The target was a UTRA domain-containing protein, named for a ligand-binding fold found in bacterial transcriptional regulators. Its site centred on an exposed β-strand near the C-terminus, bordered by neighbouring strands and an N-terminal segment.

Target sequence: MSRTGGAGVTDERWTGSSTPYIESGQGDAWGKEAAERGHSGTQRILGAGSQPAPLAVAEAMGVEAGTPVVARQRLILLDGEPIEYANSYWPLGVAEGTQLAATGKIRGGAVTLLAELGYRPGAVSEDVQTRPPSKEEAEVLQLADSSEWVLTLTRTIATPDGQPYEVSVMVSPGRIGRLHYSMEVD

Starting binder, a 67-residue miniprotein: SQTIEFTFFVNNPKVAIALHKEVKKHMKEAKKEIEEKGMSDEEIAKLAAELGKELNEILAELEREAQ

Computed backbone of the complex, before any changes:
Amino acid sequence: MSRTGGAGVTDERWTGSSTPYIESGQGDAWGKEAAERGHSGTQRILGAGSQPAPLAVAEAMGVEAGTPVVARQRLILLDGEPIEYANSYWPLGVAEGTQLAATGKIRGGAVTLLAELGYRPGAVSEDVQTRPPSKEEAEVLQLADSSEWVLTLTRTIATPDGQPYEVSVMVSPGRIGRLHYSMEVD
Amino acid sequence: SQTIEFTFFVNNPKVAIALHKEVKKHMKEAKKEIEEKGMSDEEIAKLAAELGKELNEILAELEREAQ
Repeated sequence: MSRTGGAGVTDERWTGSSTPYIESGQGDAWGKEAAERGHSGTQRILGAGSQPAPLAVAEAMGVEAGTPVVARQRLILLDGEPIEYANSYWPLGVAEGTQLAATGKIRGGAVTLLAELGYRPGAVSEDVQTRPPSKEEAEVLQLADSSEWVLTLTRTIATPDGQPYEVSVMVSPGRIGRLHYSMEVD
Repeated sequence: SQTIEFTFFVNNPKVAIALHKEVKKHMKEAKKEIEEKGMSDEEIAKLAAELGKELNEILAELEREAQ
């Protein structure tokens, strides 16, 4: 069975659109979204563990740069191609000693785990930027050399009391920049 | 509680920034309406679908303007 792209349509397999998801704290939303469009959406855990907070992450959390945090790195793939490099960070007191700090799959997903630990979203803020990739980002995302830009979305999640407990930096290639939003409603 | 999610793909830096602003504005307004009206799960699902359609139309317009 062969696949055929139309003339003048070079990378139209995935263009801008959204179908809302309503989730009960489960599931592989990316995999389901990709499958609805006839594609394979997968994820790979690249690393997890304790590290000093990068400056931007520390600022978002309201802590000093270099404060130890748990970091978790994921790679999001579309038909086996990298499309997003996600780096998530939590204070040690939130995530140390949990599955967030390990490279294994998190049973039930990170959102459910955090809720079980007492961390539910109250306020969510996002900052979106476009910039050249770092060397690490270019390697992980398999980007062409310095000519390619990336889209970044930095999300900070705080409890209803306003305590930041998660910062995520999602980086995608500019040719398929991914903006993902989530809103909890009661 | 329920979680409403949207995913967009953009390939133009100006469209990405403009879409982000529109998404945040519309999601804030939708959350406020849901909470003020005490919407049922069914009503929330309908509002989410309408919101998604509106945001896709905005994205399409932004893409046309960037051509």

The binder laid its N-terminal strand along target Gly177 to Val185, with two helices behind it. All structures and effects described here were computed, and none was confirmed by experiment. Each mutant was built on the best design so far, called the reference, and compared with it.

The change p.Lys24Arg seemed to leave predicted affinity for the target lower. In the binder's first helix, Lys24 had rested against target Glu126 and Tyr181 and formed a salt bridge with the glutamate. Arginine only grazed Glu126. It kept the positive charge, so the likely problem was that its longer, flat-ended side chain fitted the spot less well.

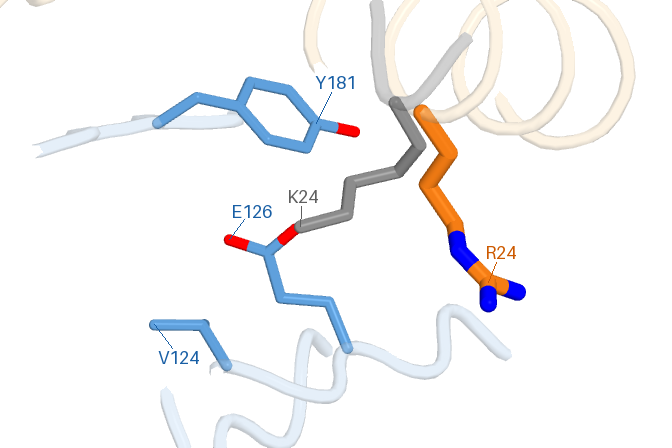
Binder p.Lys24Arg near target Val124, Glu126 and Tyr181, with the old side chain in gray, the new one in orange and target residues in blue. Here and below, any dashes link polar atoms that lie close in one sampled model; the text goes by what most predictions agree on, which may be fewer bonds.

The p.Gln2Trp/p.Phe9Leu/p.Ile17Phe/p.His20Tyr mutant was expected to bind far less avidly than the reference. On the binder's strand, Gln2 had lain against target Ile22, and Phe9 against target Trp14, Trp30, Ile176 and Arg178. In the first helix, Ile17 and His20 had covered target Val128, with His20 also hydrogen bonding to target Tyr181 and the Glu126 backbone. The mutant could not be placed reliably on the target, so its contacts gave no way to divide the blame.

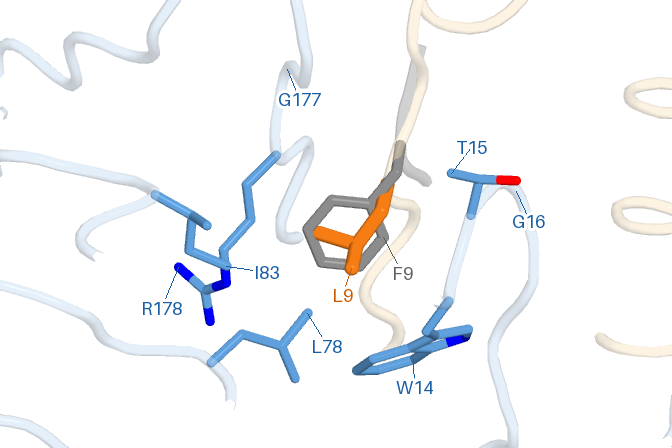
The binder's p.Phe9Leu change, with target residues including Trp14, Ile83 and Arg178.

Computed affinity after p.Lys31Ile was reduced. Binder Lys31, further along the first helix, had leaned on target Met183 and hydrogen bonded to the backbone of target Glu184. Isoleucine kept the nonpolar contact but had no side-chain donor for the bond, which probably explained part of the loss. Binder Ile34 also came away from target Val185, and binder Lys24 from target Tyr181.

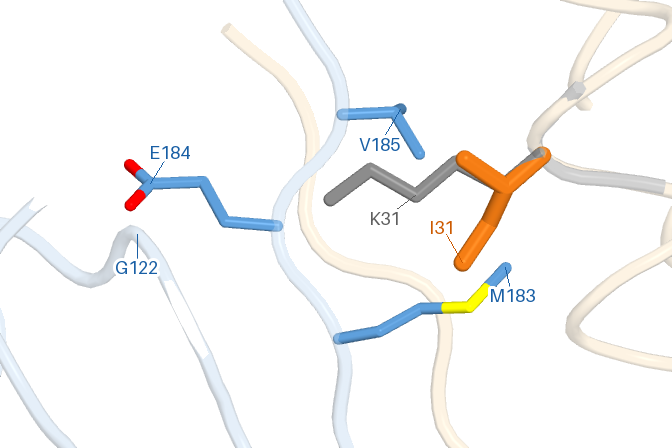
Binder p.Lys31Ile beside target Met183, Glu184 and Val185.

After p.Glu5Asn/p.Phe6Ser/p.Ala16Gly/p.His20Tyr, the binder was predicted to bind much more loosely. Asn5 added hydrogen bonds to target Tyr21 and Ser182, and Ser6 stayed against target Pro20. In the first helix, Gly16 gave up alanine's contact with target Leu151, while Tyr20 reached target Arg155 but lost histidine's hydrogen bonds to target Glu126 and Tyr181. Removing an aromatic ring and putting flexible glycine in a helix may have outweighed the new bonds, though no single change was isolated.

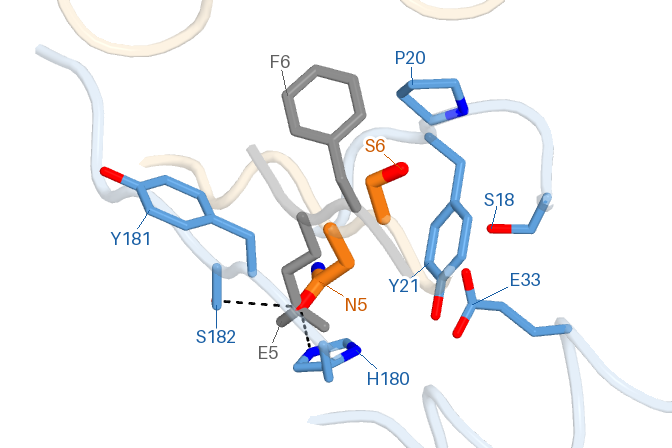
Binder p.Glu5Asn/p.Phe6Ser with target Pro20, Tyr21, His180, Tyr181 and Ser182.

When the p.Thr7Asp variant was set against the reference, its modelled binding was about the same. Thr7, midway along the binder's strand, had hydrogen bonded to target Glu33 and His180. Aspartate traded those bonds for a salt bridge with target Arg178, but also brought its negative charge close to Glu33. Gain and cost plausibly cancelled, and threonine stayed.

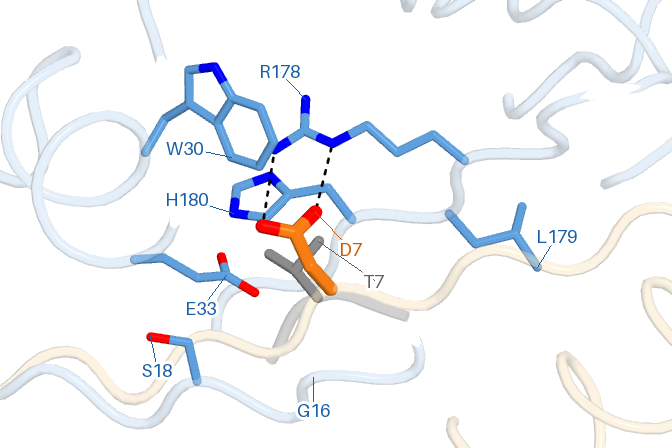
Binder p.Thr7Asp among target Ser18, Glu33, Arg178 and His180.

With p.Met27Leu, predicted affinity was retained from the reference. Both side chains reached from the binder's first helix to target Tyr181 and Met183. This patch apparently accepted either medium-sized hydrophobic residue, and the reference kept its methionine.

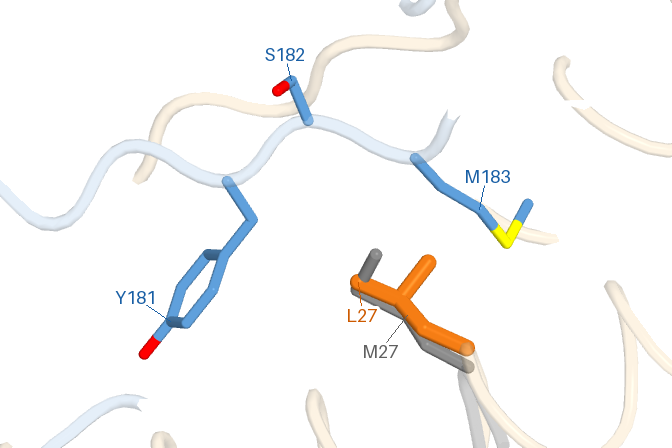
Binder p.Met27Leu facing target Tyr181, Ser182 and Met183.

It appeared that p.Glu5Ser left predicted affinity higher. Binder Glu5 had stretched across target Tyr21, His180 and Ser182, hydrogen bonding to the histidine. Serine released His180, hydrogen bonded to Ser182 and gained a backbone hydrogen bond with Tyr21. A short hydroxyl side chain may have let the binder's strand settle more comfortably between the target segments on either side. This mutant became the reference.

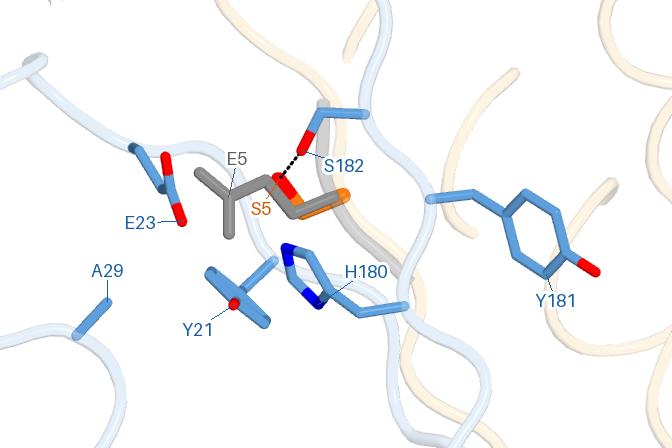
Binder p.Glu5Ser with target Tyr21, His180 and Ser182.

The p.Ala16Tyr/p.His20Val/p.Ile44Met/p.Gln67Lys mutant was expected to bind less avidly than the reference. Tyr16 spread well beyond alanine's contact with target Leu151, reaching target Val128 and Gly177 to Leu179. Val20, however, lost histidine's contact and hydrogen bond with target Tyr181, and the salt bridge from binder Lys24 to target Glu126 disappeared. Met44 in the second helix met target Val185 as isoleucine had, and the terminal Lys67 made no lasting contact. The lost polar bonds were a possible cause, but the changes were not tested separately.

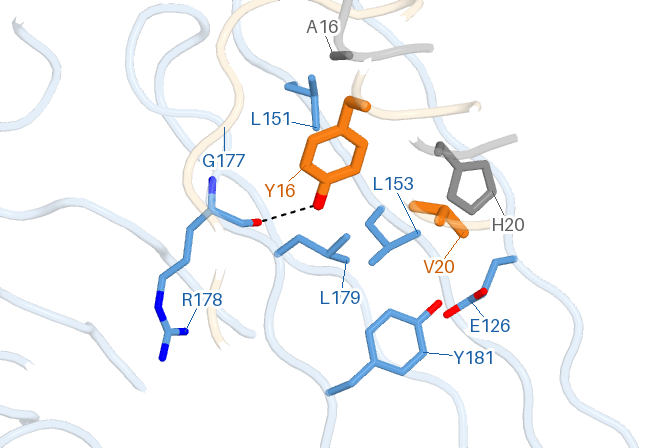
Binder p.Ala16Tyr/p.His20Val with target Glu126, Leu151, Leu179 and Tyr181.

Predicted affinity after p.Phe6Tyr/p.Thr7Ser/p.Lys31Gln/p.Gly52Ala was improved. Tyr6 preserved phenylalanine's contact with target Pro20 and its backbone pairing with target Tyr181. Ser7 hydrogen bonded to target Glu33, dropping threonine's contacts with target Ser18, Arg178 and His180. Gln31 kept both the contact with target Met183 and the bond to the Glu184 backbone, which isoleucine had been unable to make. In the second helix, Ala52 sat against target Pro20, which glycine had only brushed, and alanine generally steadies a helix as well. The credit belonged to the set as a whole, and all four changes were carried into the reference.

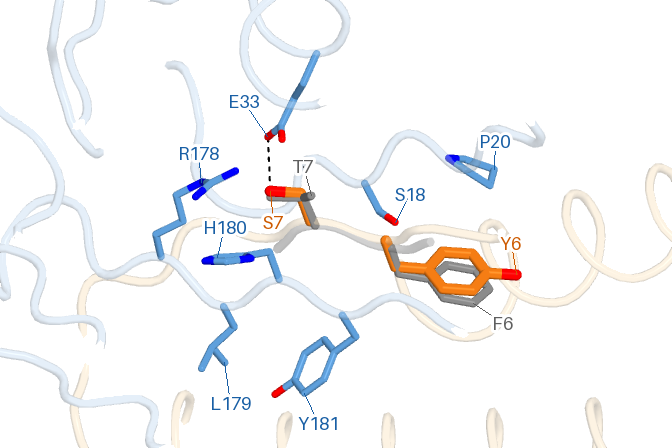
Binder p.Phe6Tyr/p.Thr7Ser near target Pro20, Glu33, His180 and Tyr181.

After p.Ser5Glu/p.Ser7Thr/p.Phe9Leu/p.Ala45His, the binder was modelled as binding far more loosely. The restored Glu5 and Thr7 bonded to target His180 again, and Glu5 lost serine's bond to target Ser182. Glu5 kept the backbone bond to target Tyr21, so that bond did not require serine. His45 in the second helix gained contact with target Ile22. Leu9 no longer reached target Trp30 or Ile83, and binder Val10, Asn11 and Pro13 lost contacts too, suggesting that this end of the interface had loosened.

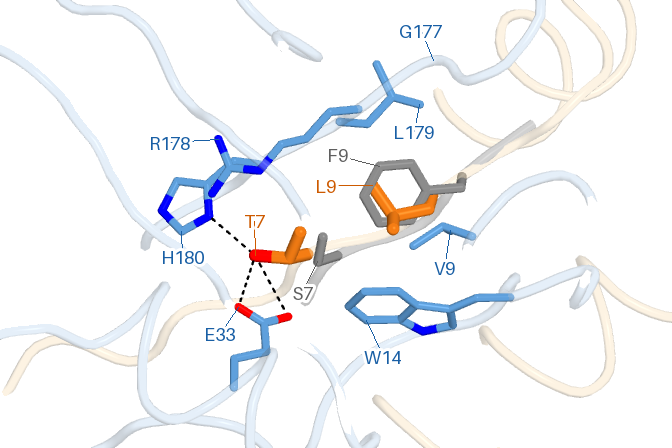
Binder p.Ser7Thr/p.Phe9Leu with target Trp14, Glu33, Arg178 and His180.

Against the reference, the computed binding of the p.Tyr6Leu variant was essentially indistinguishable. Leucine lost the ring's contact with target Pro20 but maintained the backbone pairing with target Tyr181. An aromatic side chain therefore seemed dispensable at this strand position, at least with another sizeable hydrophobic residue in its place. Tyr6 was kept.

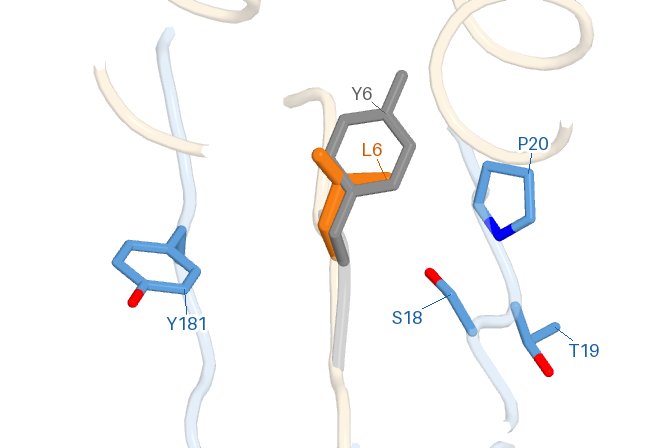
Binder p.Tyr6Leu beside target Pro20 and Tyr181.

The p.Asp41Glu mutant roughly matched the reference in predicted affinity. Neither acidic residue, near the start of the binder's second helix, made a persistent contact with the target. Lengthening the side chain there apparently mattered little, and the change was not adopted.

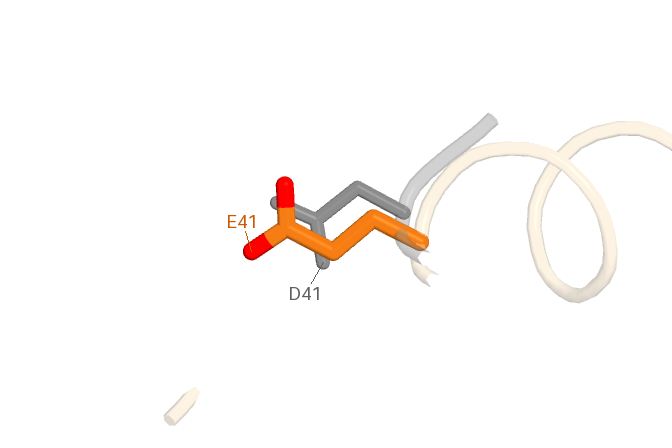
Binder p.Asp41Glu, with no target residue near enough to be drawn.

The change p.Pro13Leu seemed to leave predicted affinity much lower. Pro13 began the binder's first helix and nestled against target Thr130 and Trp149. Leucine kept these contacts and added target Leu151 and Gly174, so lost packing did not explain the result. Proline's compact, rigid ring may have been needed to shape the turn from strand to helix. Far from the change, binder Asp41 also came close to the like-charged target Asp186.

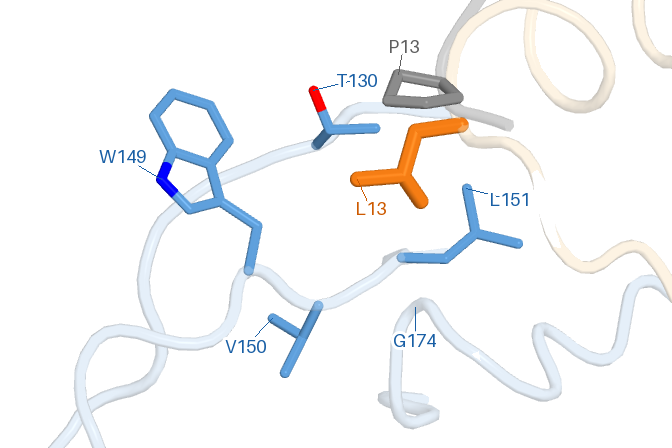
Binder p.Pro13Leu with target Thr130, Trp149, Leu151 and Gly174.

The p.Phe9Leu mutant was expected to bind far less avidly than the reference. Binder Phe9 had filled a pocket lined by target Trp14, Trp30, Ile83, Ile176 and Arg178. Leucine lost Trp30 and Ile83, and a new backbone bond to target Gly16 did not compensate. The pocket probably needed the reach and flat face of an aromatic ring. Since this change was so costly alone, it may also have accounted for much of the predicted loss in the two combinations that contained it.

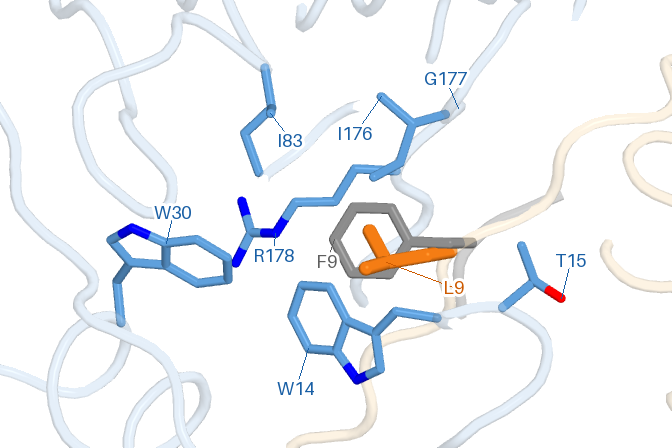
Binder p.Phe9Leu among target Trp14, Trp30, Ile83, Ile176 and Arg178.

Modelled affinity after p.Val23Leu was reduced. Val23 in the binder's first helix had touched target Tyr181, and leucine extended to target Leu179 as well. However, the adjacent binder Lys24 lost its salt bridge to target Glu126, and binder Phe9 lost contact with target Ile83. The extra bulk may have nudged the helix out of position, at a cost greater than the added packing.

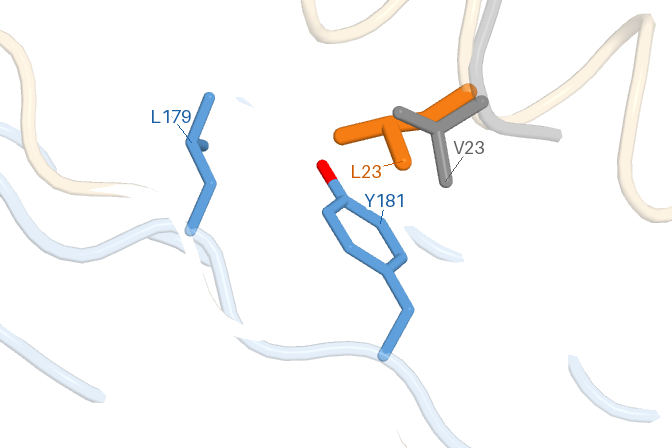
Binder p.Val23Leu against target Leu179 and Tyr181.

The best design overall carried p.Glu5Ser/p.Phe6Tyr/p.Thr7Ser/p.Lys31Gln/p.Gly52Ala. It was predicted to bind better than the starting binder, with a confidently modelled interface.

Final sequence: SQTISYSFFVNNPKVAIALHKEVKKHMKEAQKEIEEKGMSDEEIAKLAAELAKELNEILAELEREAQ

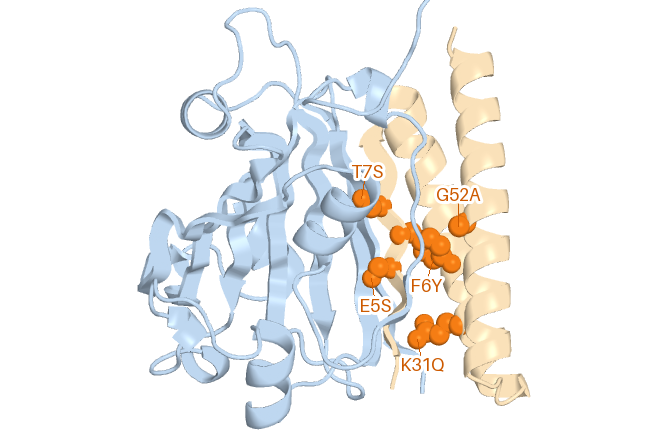
The whole final complex, with the target in pale blue, the binder in pale orange and side chains that differ from the start as orange spheres.

For this target, the predictions favored a binder strand paired through its backbone with target Gly177 to Val185 on one side and Tyr21 and Glu23 on the other. The clearest side-chain preferences were phenylalanine at binder position 9, filling the pocket at target Trp14 and Trp30, and proline at 13, against target Thr130 and Trp149. Small, polar serine suited position 5, beside target Ser182. Along the first helix, the predictions favored compact valine at 23, lysine at 24 for the salt bridge to target Glu126, and a hydrogen-bond donor such as lysine or glutamine at 31 for the target Glu184 backbone. His20 and Ala52 belonged to the best design but were never varied alone, while positions 6, 7, 27 and 41 tolerated the single changes tried.

The changes to avoid, by the same predictions, were leucine at binder positions 9, 13 or 23, arginine at 24 and isoleucine at 31. Added contact was a poor guide by itself, since larger side chains at 13 and 23 touched more of the target while lowering predicted affinity.